# Designing a nanobody against NapD

The target is NapD, the periplasmic nitrate reductase chaperone, from Bacteroidota.

Target sequence: MPIKSYLAHPIAGKKEELMTALVSLGQCEVIPAENQNILVLVTDTHTEKEDEILKEKIEALSSLKLLALVSGFNTSQ

Starting nanobody, numbered sequentially along the chain: EVQLLESGGGEVQPGGSLRLSCAASGFTISKGFTSWYRQAPGKQREWVSTIDPDGDTTYAESVKGRFTISRDNAKNTLYLQMSSLRAEDTAVYYCATLTPRRPSGKKTVYFYWGQGTLVTVKP

The predicted pose of the binder on its target:
């Protein structure tokens, strides 16, 4: 069950648009950084195949500039 | 006034080793998610490795088995031990920290970059 954490760097001025798009994909928790134009993104999928498909969908978002893998950010309740 | 100051970059031969340091001030590195990133000329910045508050480590596939992230909590310093260096490891290396915050009960994070230190692996 893959769980991955990313830093999602939006295109300038598109932080809210990117956040909305990521939330609408599902399987994601999104936490905006307060001091930077950056979102923390945590994905939780059932299989490695689902994880790859979700990553491809995220990377295709027009409001996303850069997706950087960061592990270890915990979104547990 | 969070500051991250990288050092230890330089020129090295292929197959060589180098240890990078990142001295942190203004926060406690053991309470955040601290990472190394790198950016080669003309390329996007990419993630290299992270150590979390529990001490668990993760690595990009391109560096697994060659790089080791660590920290010294008494010195508030993050390290990256690099070995078996290759030409494609040439980049500016940045340390970064992600710290969770809960002002007024809202879940949020703060993210900080260092200034970078250049590593050049010469052919």
């Amino acid at each position: 069950m893959p769980i991955k954490s990313y830093l999602a760097h939006p295109i300038a001025g598109k932080k809210e648009e990117l956040m909305t798009a990521l939330v609408s994909l599902g399987q994601c928790e999104v936490i905006p950084a307060e001091n930077q134009n950056i979102l923390v993104l945590v994905t939780d999928t059932h299989t490695e195949k689902e994880d790859e498909i979700l990553k491809e969908k995220i990377e295709a978002l027009s409001s996303l500039k850069l997706l950087a893998l960061v592990s270890g950010f915990n979104t547990s309740q | 006034e969070v500051q991250l100051l990288e050092s230890g970059g330089g020129e090295v031969q292929p197959g060589g080793s180098l240890r990078l340091s990142c001295a942190a001030s203004g926060f406690t590195i053991s309470k955040g998610f601290t990472s190394w990133y790198r950016q080669a000329p003309g390329k996007q910045r990419e993630w290299v490795s992270t150590i979390d508050p529990d001490g668990d480590t993760t690595y990009a596939e391109s560096v697994k088995g060659r790089f080791t992230i660590s920290r010294d909590n008494a010195k508030n310093t993050l390290y990256l031990q690099m070995s078996s260096l290759r030409a494609e490891d040439t980049a500016v290396y940045y340390c970064a920290t992600l710290t969770p915050r809960r002002p007024s009960g809202k879940k949020t994070v703060y993210f900080y970059w260092g200034q970078g230190t250049l590593v050049t692996v010469k052919p």

All structures and effects on binding described here are computed predictions, not measurements.

## Trial 1: T50E/L98I/V109D/Y110K

The binder's T50, in CDR2, only grazes target V70. In CDR3, L98 rests against target L7, V40 and F73, and Y110 against target E34 and N35. The binder's V109 contacts target A33, V40 and F73 and forms a backbone hydrogen bond with target E34.

Predicted affinity decreases, and the starting design is kept. The variant cannot be placed reliably on the target. A charge in the nonpolar surroundings of V109 is a plausible cause, although the changes are not tested separately.

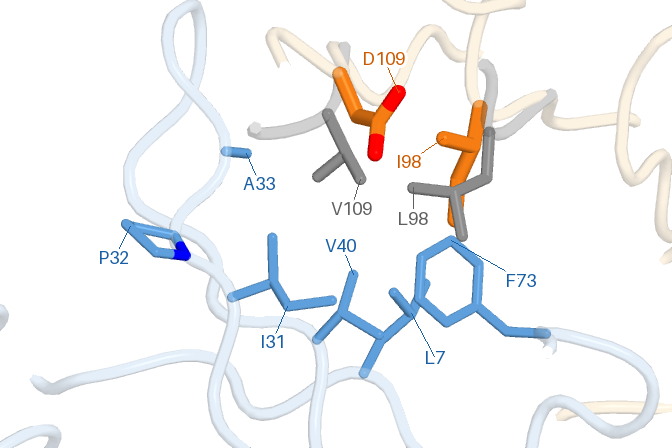
V109D and L98I, laid onto the earlier pose near target L7, A33, V40 and F73, with old side chains gray, new ones orange and target residues blue. The close-ups each come from a single predicted structure, whose polar contacts are dashed; a bond that most other predictions lack is treated as absent in the text.

## Trial 2: F33V

The binder's F33, in CDR1, lies against target G72 and F73. With valine, predicted affinity is about the same, and the change is not kept. V33 touches target V70 and F73, while binder Y37, V109 and F111 lose contact with target A68, F73 and L7, respectively. The gains and losses may roughly cancel.

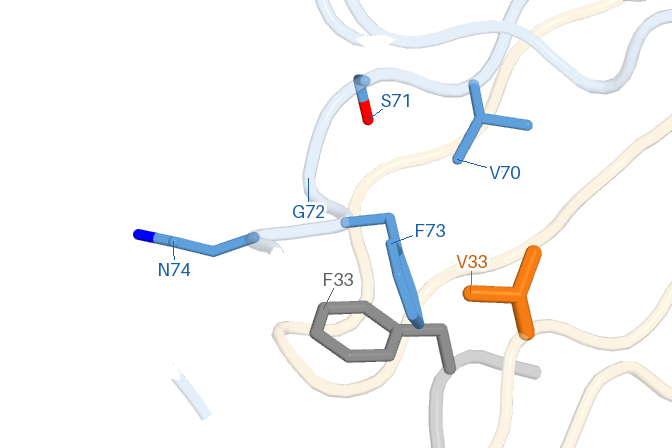
F33V beside target V70, G72 and F73.

## Trial 3: F33H

Histidine puts a polar ring at the same position beside target G72 and F73. Predicted binding hardly moves, so phenylalanine stays. H33 still touches target F73 and hydrogen bonds to the backbone of target S71, perhaps gaining only enough to pay for displacing water.

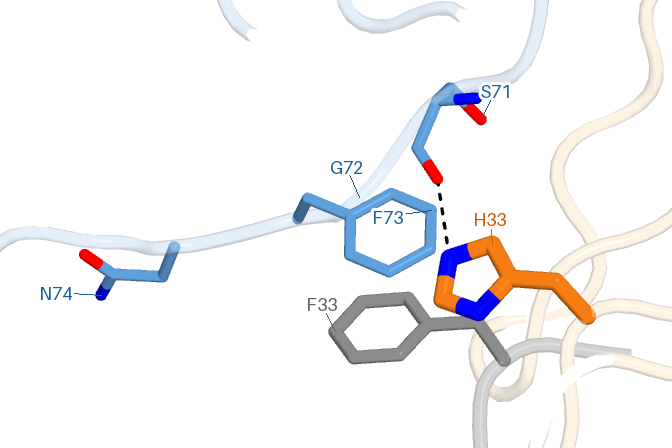
F33H beside target S71, G72 and F73.

## Trial 4: D52I/T108F/F111Y/Y112L

The binder's D52, in CDR2, brushes target G72. In CDR3, T108 contacts target E34, and Y112 just reaches target N35. Binder F111 sits among target L7, Q36 and I38, its backbone hydrogen bonded to target N35.

This variant is a poorer predicted binder and is dropped. No dependable pose emerges to explain why, although the added bulk at 108 or the hydroxyl at 111 could disturb the fit of CDR3.

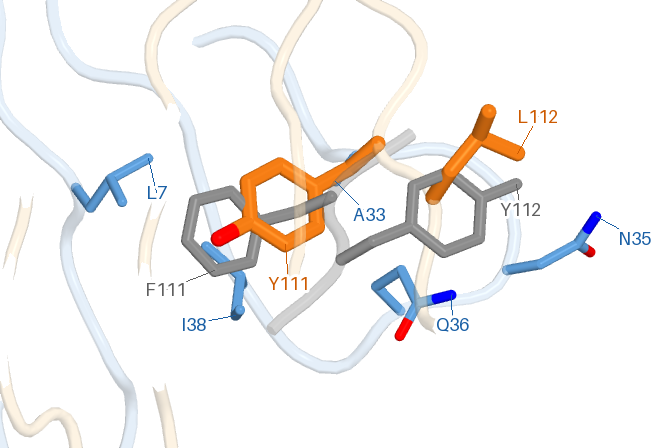
F111Y and Y112L near target L7, N35, Q36 and I38.

## Trial 5: Y110N

The binder's Y110 lies along target E34 and N35. Replacing it with asparagine leaves predicted affinity essentially level, and tyrosine is retained. N110 touches only target N35, which suggests that the aromatic ring contributes little here.

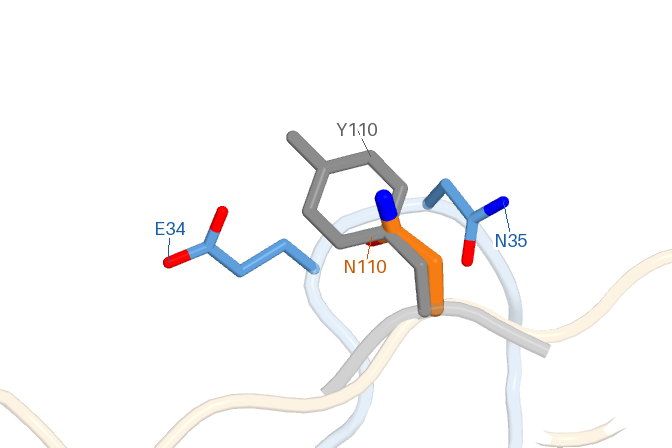
Y110N beside target E34 and N35.

## Trial 6: T108S/F111I

Both changes shrink CDR3 side chains: T108 next to target E34, and F111 against target L7, Q36 and I38. The pair is predicted to boost binding, and the variant becomes the best design so far.

S108 hydrogen bonds to target E34, while I111 contacts target A33 and I38 and keeps its backbone bond to target N35. Target E34 also gains a salt bridge from binder R101 and a hydrogen bond from binder Y110, and binder V109 adds a backbone bond with target P32. Binder Y37, W47 and V109 lose contact with target A68, L69 and F73, respectively. The richer polar network probably outweighs these losses, but neither change can be credited alone.

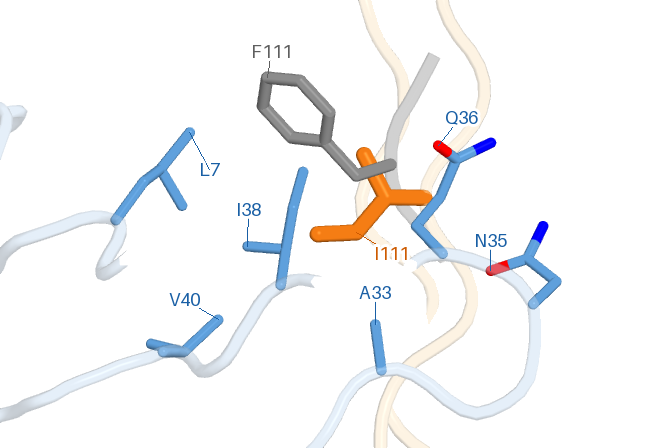
F111I among target L7, A33, N35, Q36 and I38.

## Trial 7: F33V

Valine is tried again in the new design, where binder F33 has no steady contact with the target. This time predicted affinity decreases, and the change is discarded. V33 reaches target F73, and binder D52 and W113 meet target S71 and Q36, respectively, but binder Y110 loses its hydrogen bond to target E34. The binder may have shifted at some cost to CDR3.

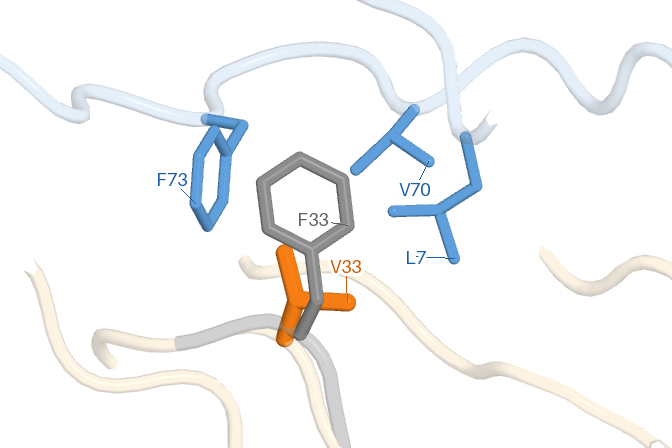
F33V near target L7, V70 and F73, with the old binder laid onto the new pose.

## Trial 8: T58S/I111F

The binder's T58, in CDR2, currently makes no lasting contact, while I111 touches target A33 and I38. With serine at 58 and phenylalanine restored at 111, the nanobody is less likely to bind, by the model, and neither change is kept. Its placement is uncertain, so contacts cannot show which change is responsible.

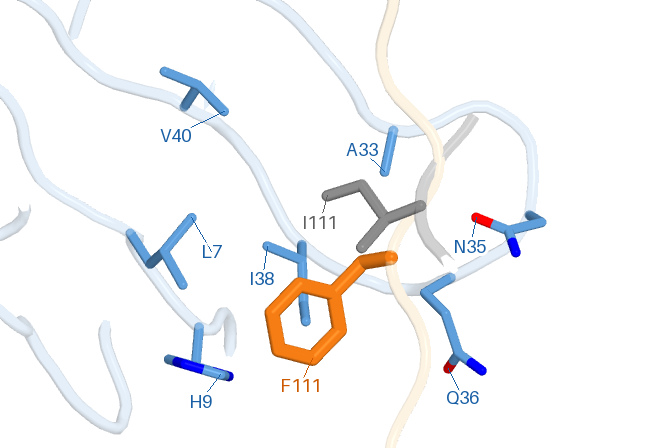
I111F near target A33, N35, Q36 and I38.

## Trial 9: P100L

The binder's P100 lies in CDR3 without consistently touching the target. Leucine is predicted to diminish binding sharply, so proline stays. The model finds no reliable pose. Proline restricts the backbone, and with the present neighboring residues the loop may depend on that restraint.

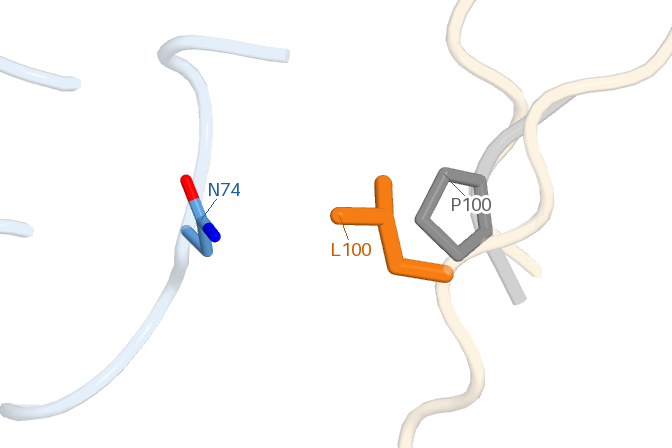
P100L near target N74.

## Trial 10: I111V

This change shortens the binder side chain that meets target A33 and I38. The variant is expected to be a weaker binder and is set aside.

V111 keeps the backbone bond to target N35 but touches target Q36 in place of A33 and I38, and binder Y110 loses its bond to target E34. New contacts form from binder W47 to target H9 and L66, and from binder T50 to target V70. Valine is probably too small to fill the site at 111.

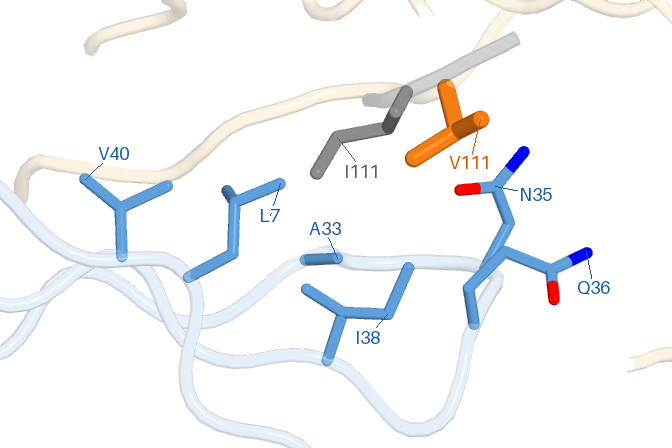
I111V near target A33, N35, Q36 and I38.

## Trial 11: F33V/L98F/P100L/I111F

In the best design so far, binder F33 and P100 make no steady contacts, L98 touches only target V40, and I111 meets target A33 and I38. Predicted affinity increases, and all four changes are carried forward.

F98 spans target L7, V40 and F73, and V33 meets target V70 and F73. L100 reaches target I31, T75 and Q77, while F111 covers target A33, Q36 and I38. In the binder's framework, Y37 hydrogen bonds to target H9 and touches target I38, and W47 also meets H9. Binder Y110 loses its bond to target E34.

Fuller coverage of the target's nonpolar surface is the likely benefit. F33V and P100L each lowered predicted affinity alone on this same design, so their effects depend on context. The larger F98 may supply that context, but no variant isolates it.

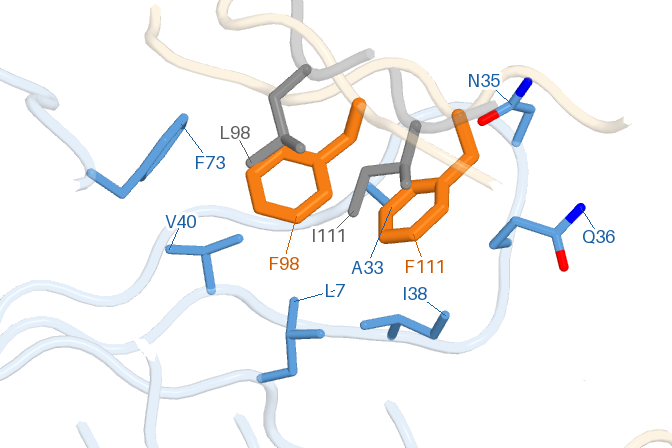
I111F and L98F near target L7, A33, I38, V40 and F73.

## Trial 12: T99E

The binder's T99 sits between F98 and L100 and has no stable target contact. Glutamate makes a far poorer predicted binder, with no trustworthy pose, and is rejected. Direct contacts do not explain this, but a longer, charged side chain might distort CDR3.

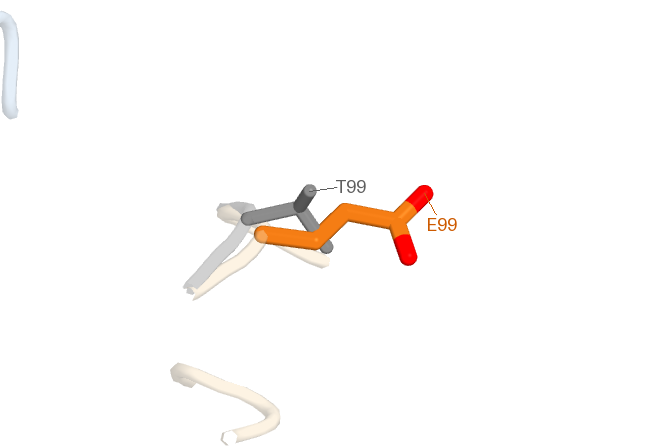
T99E, with no target residue close enough to be drawn.

## Trial 13: D52G

The binder's D52 now rests against target S71 and hydrogen bonds to it, including to its backbone. Glycine is predicted to boost binding and is adopted. G52 scarcely reaches target S71, but binder D56 gains contact there, while binder Y37 loses target I38. Removing the aspartate may let CDR2 settle differently or ease repulsion among its closely spaced acidic residues.

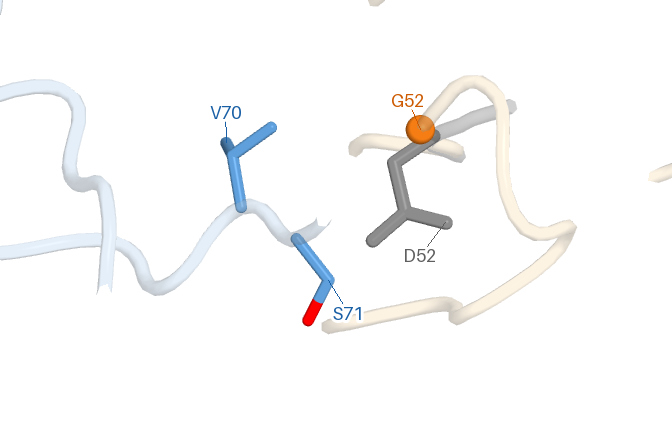
D52G near target V70 and S71.

## Trial 14: D56G

The binder's D56, also in CDR2, touches and hydrogen bonds to target S71. The glycine variant is expected to be a stronger binder and becomes the best design so far.

G56 only brushes target S71, and binder D54 takes over the hydrogen bond. Binder P53 gains contact with target F73, while binder T50 loses target V70. Added flexibility or reduced charge may help the loop present P53 and D54 to the target.

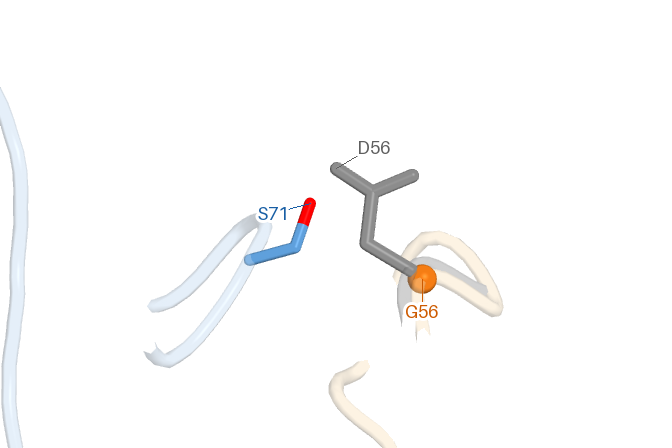
D56G beside target S71.

## Trial 15: G56A/L100D/R102S/Y110I

The binder's G56 and R102 lightly touch target S71 and Q77, respectively. Its L100 lies against target I31 and T75, and its Y110 against target E34 and N35. Predicted affinity decreases greatly, and the changes are dropped.

A56 and D100 make no steady contacts, whereas I110 keeps the tyrosine's partners and S102 hydrogen bonds to target E34. Among other shifts, binder W47 trades target H9 and L66 for L69, and binder P53 loses target G72. Placing a charge beside nonpolar target I31 is a likely contributor, though it is not tested alone.

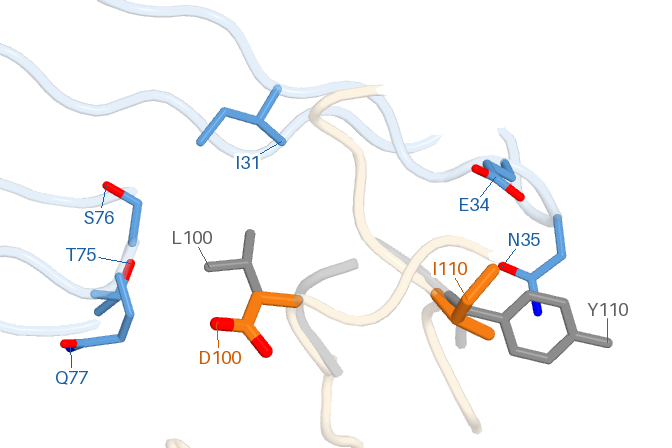
Y110I and L100D near target I31, E34, N35 and T75.

## Trial 16: I29F

The binder's I29, in CDR1, makes no persistent contact. With phenylalanine the nanobody is about as likely to bind, by the model, and isoleucine stays. The ring finds no steady partner either, suggesting that this position lies outside the interface.

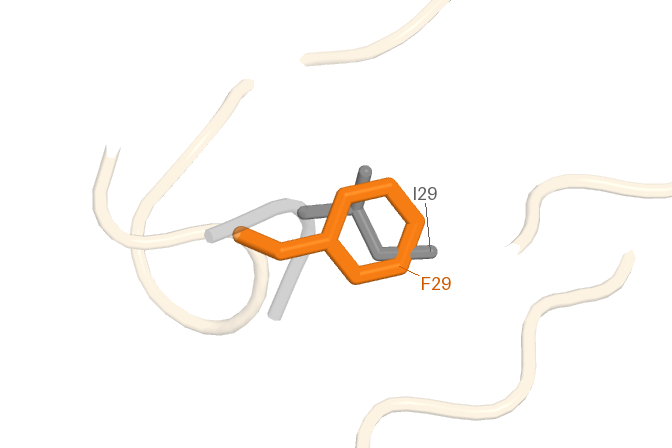
I29F, with no target residue near enough to be shown.

## Trial 17: D54S/S108T

The binder's D54 hydrogen bonds to target S71 and touches target G72, while its S108 hydrogen bonds to target E34. Together the changes give a much poorer predicted binder, and neither is kept.

S54 loses the hydrogen bond and only skims target S71 and G72, whereas T108 preserves the serine's contacts. Binder L100 gains target Q77, and binder Y37 no longer rests against target H9. The contacts point toward D54S as the cause, although S108T may contribute.

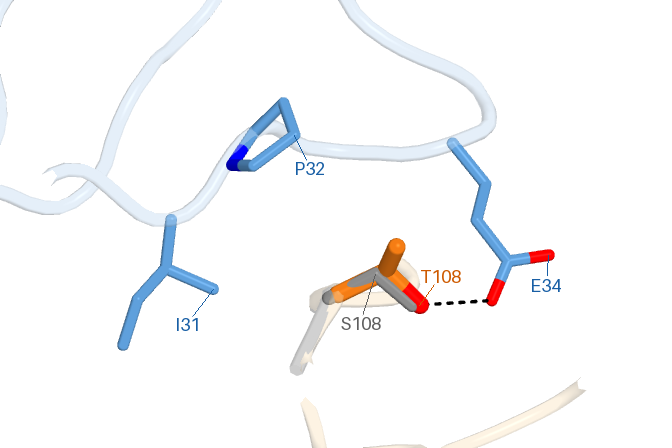
S108T near target I31, P32 and E34.

## Trial 18: R101H

The binder's R101, in CDR3, lies against target E34 and forms a salt bridge with it. Histidine is predicted to diminish binding, so arginine remains. H101 offers only a hydrogen bond to target E34, probably a poor substitute for the reach and positive charge of arginine.

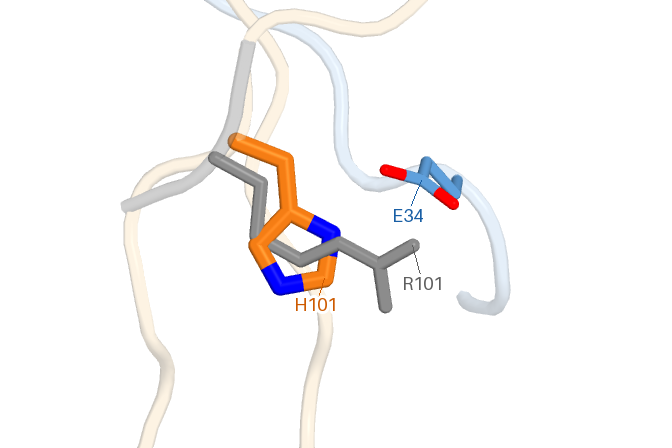
R101H beside target E34.

## The final design

The best design overall comes from trial 14. It carries F33V/D52G/D56G/L98F/P100L/T108S and is a far better predicted binder than the starting nanobody, with a confidently modelled interface.

Final sequence: EVQLLESGGGEVQPGGSLRLSCAASGFTISKGVTSWYRQAPGKQREWVSTIGPDGGTTYAESVKGRFTISRDNAKNTLYLQMSSLRAEDTAVYYCATFTLRRPSGKKSVYFYWGQGTLVTVKP

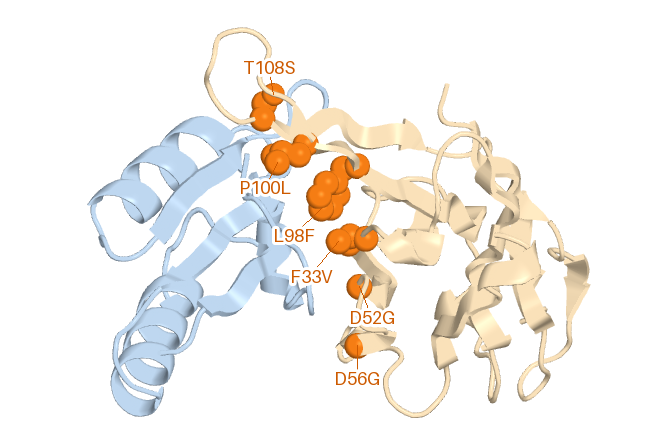
The final complex, with the target pale blue, the binder pale orange and side chains that differ from the start as orange spheres.

## What this target wants from a binder

The predictions favor a CDR3 whose backbone hydrogen bonds to target P32, E34 and N35 through binder positions 109 and 111. Around it they favor nonpolar side chains, best treated as a set: binder F98 against target L7, V40 and F73; V109 against target A33 and V40; L100 against target I31; and V33 against target V70 and F73. Binder position 111 suits isoleucine or phenylalanine, depending on its neighbors. Framework Y37 and W47 extend the interface over target H9.

The favored polar contacts are specific. Binder R101 and S108 engage target E34, and binder K107 pairs with target E29. In CDR2, glycines at 52 and 56 accompany an aspartate at 54 that hydrogen bonds to target S71.

The predictions argue against shrinking binder position 111 to valine or giving up the R101 salt bridge. They also disfavor glutamate at binder position 99 and, less certainly because other changes came with them, aspartate at 100 or 109 and serine at 54.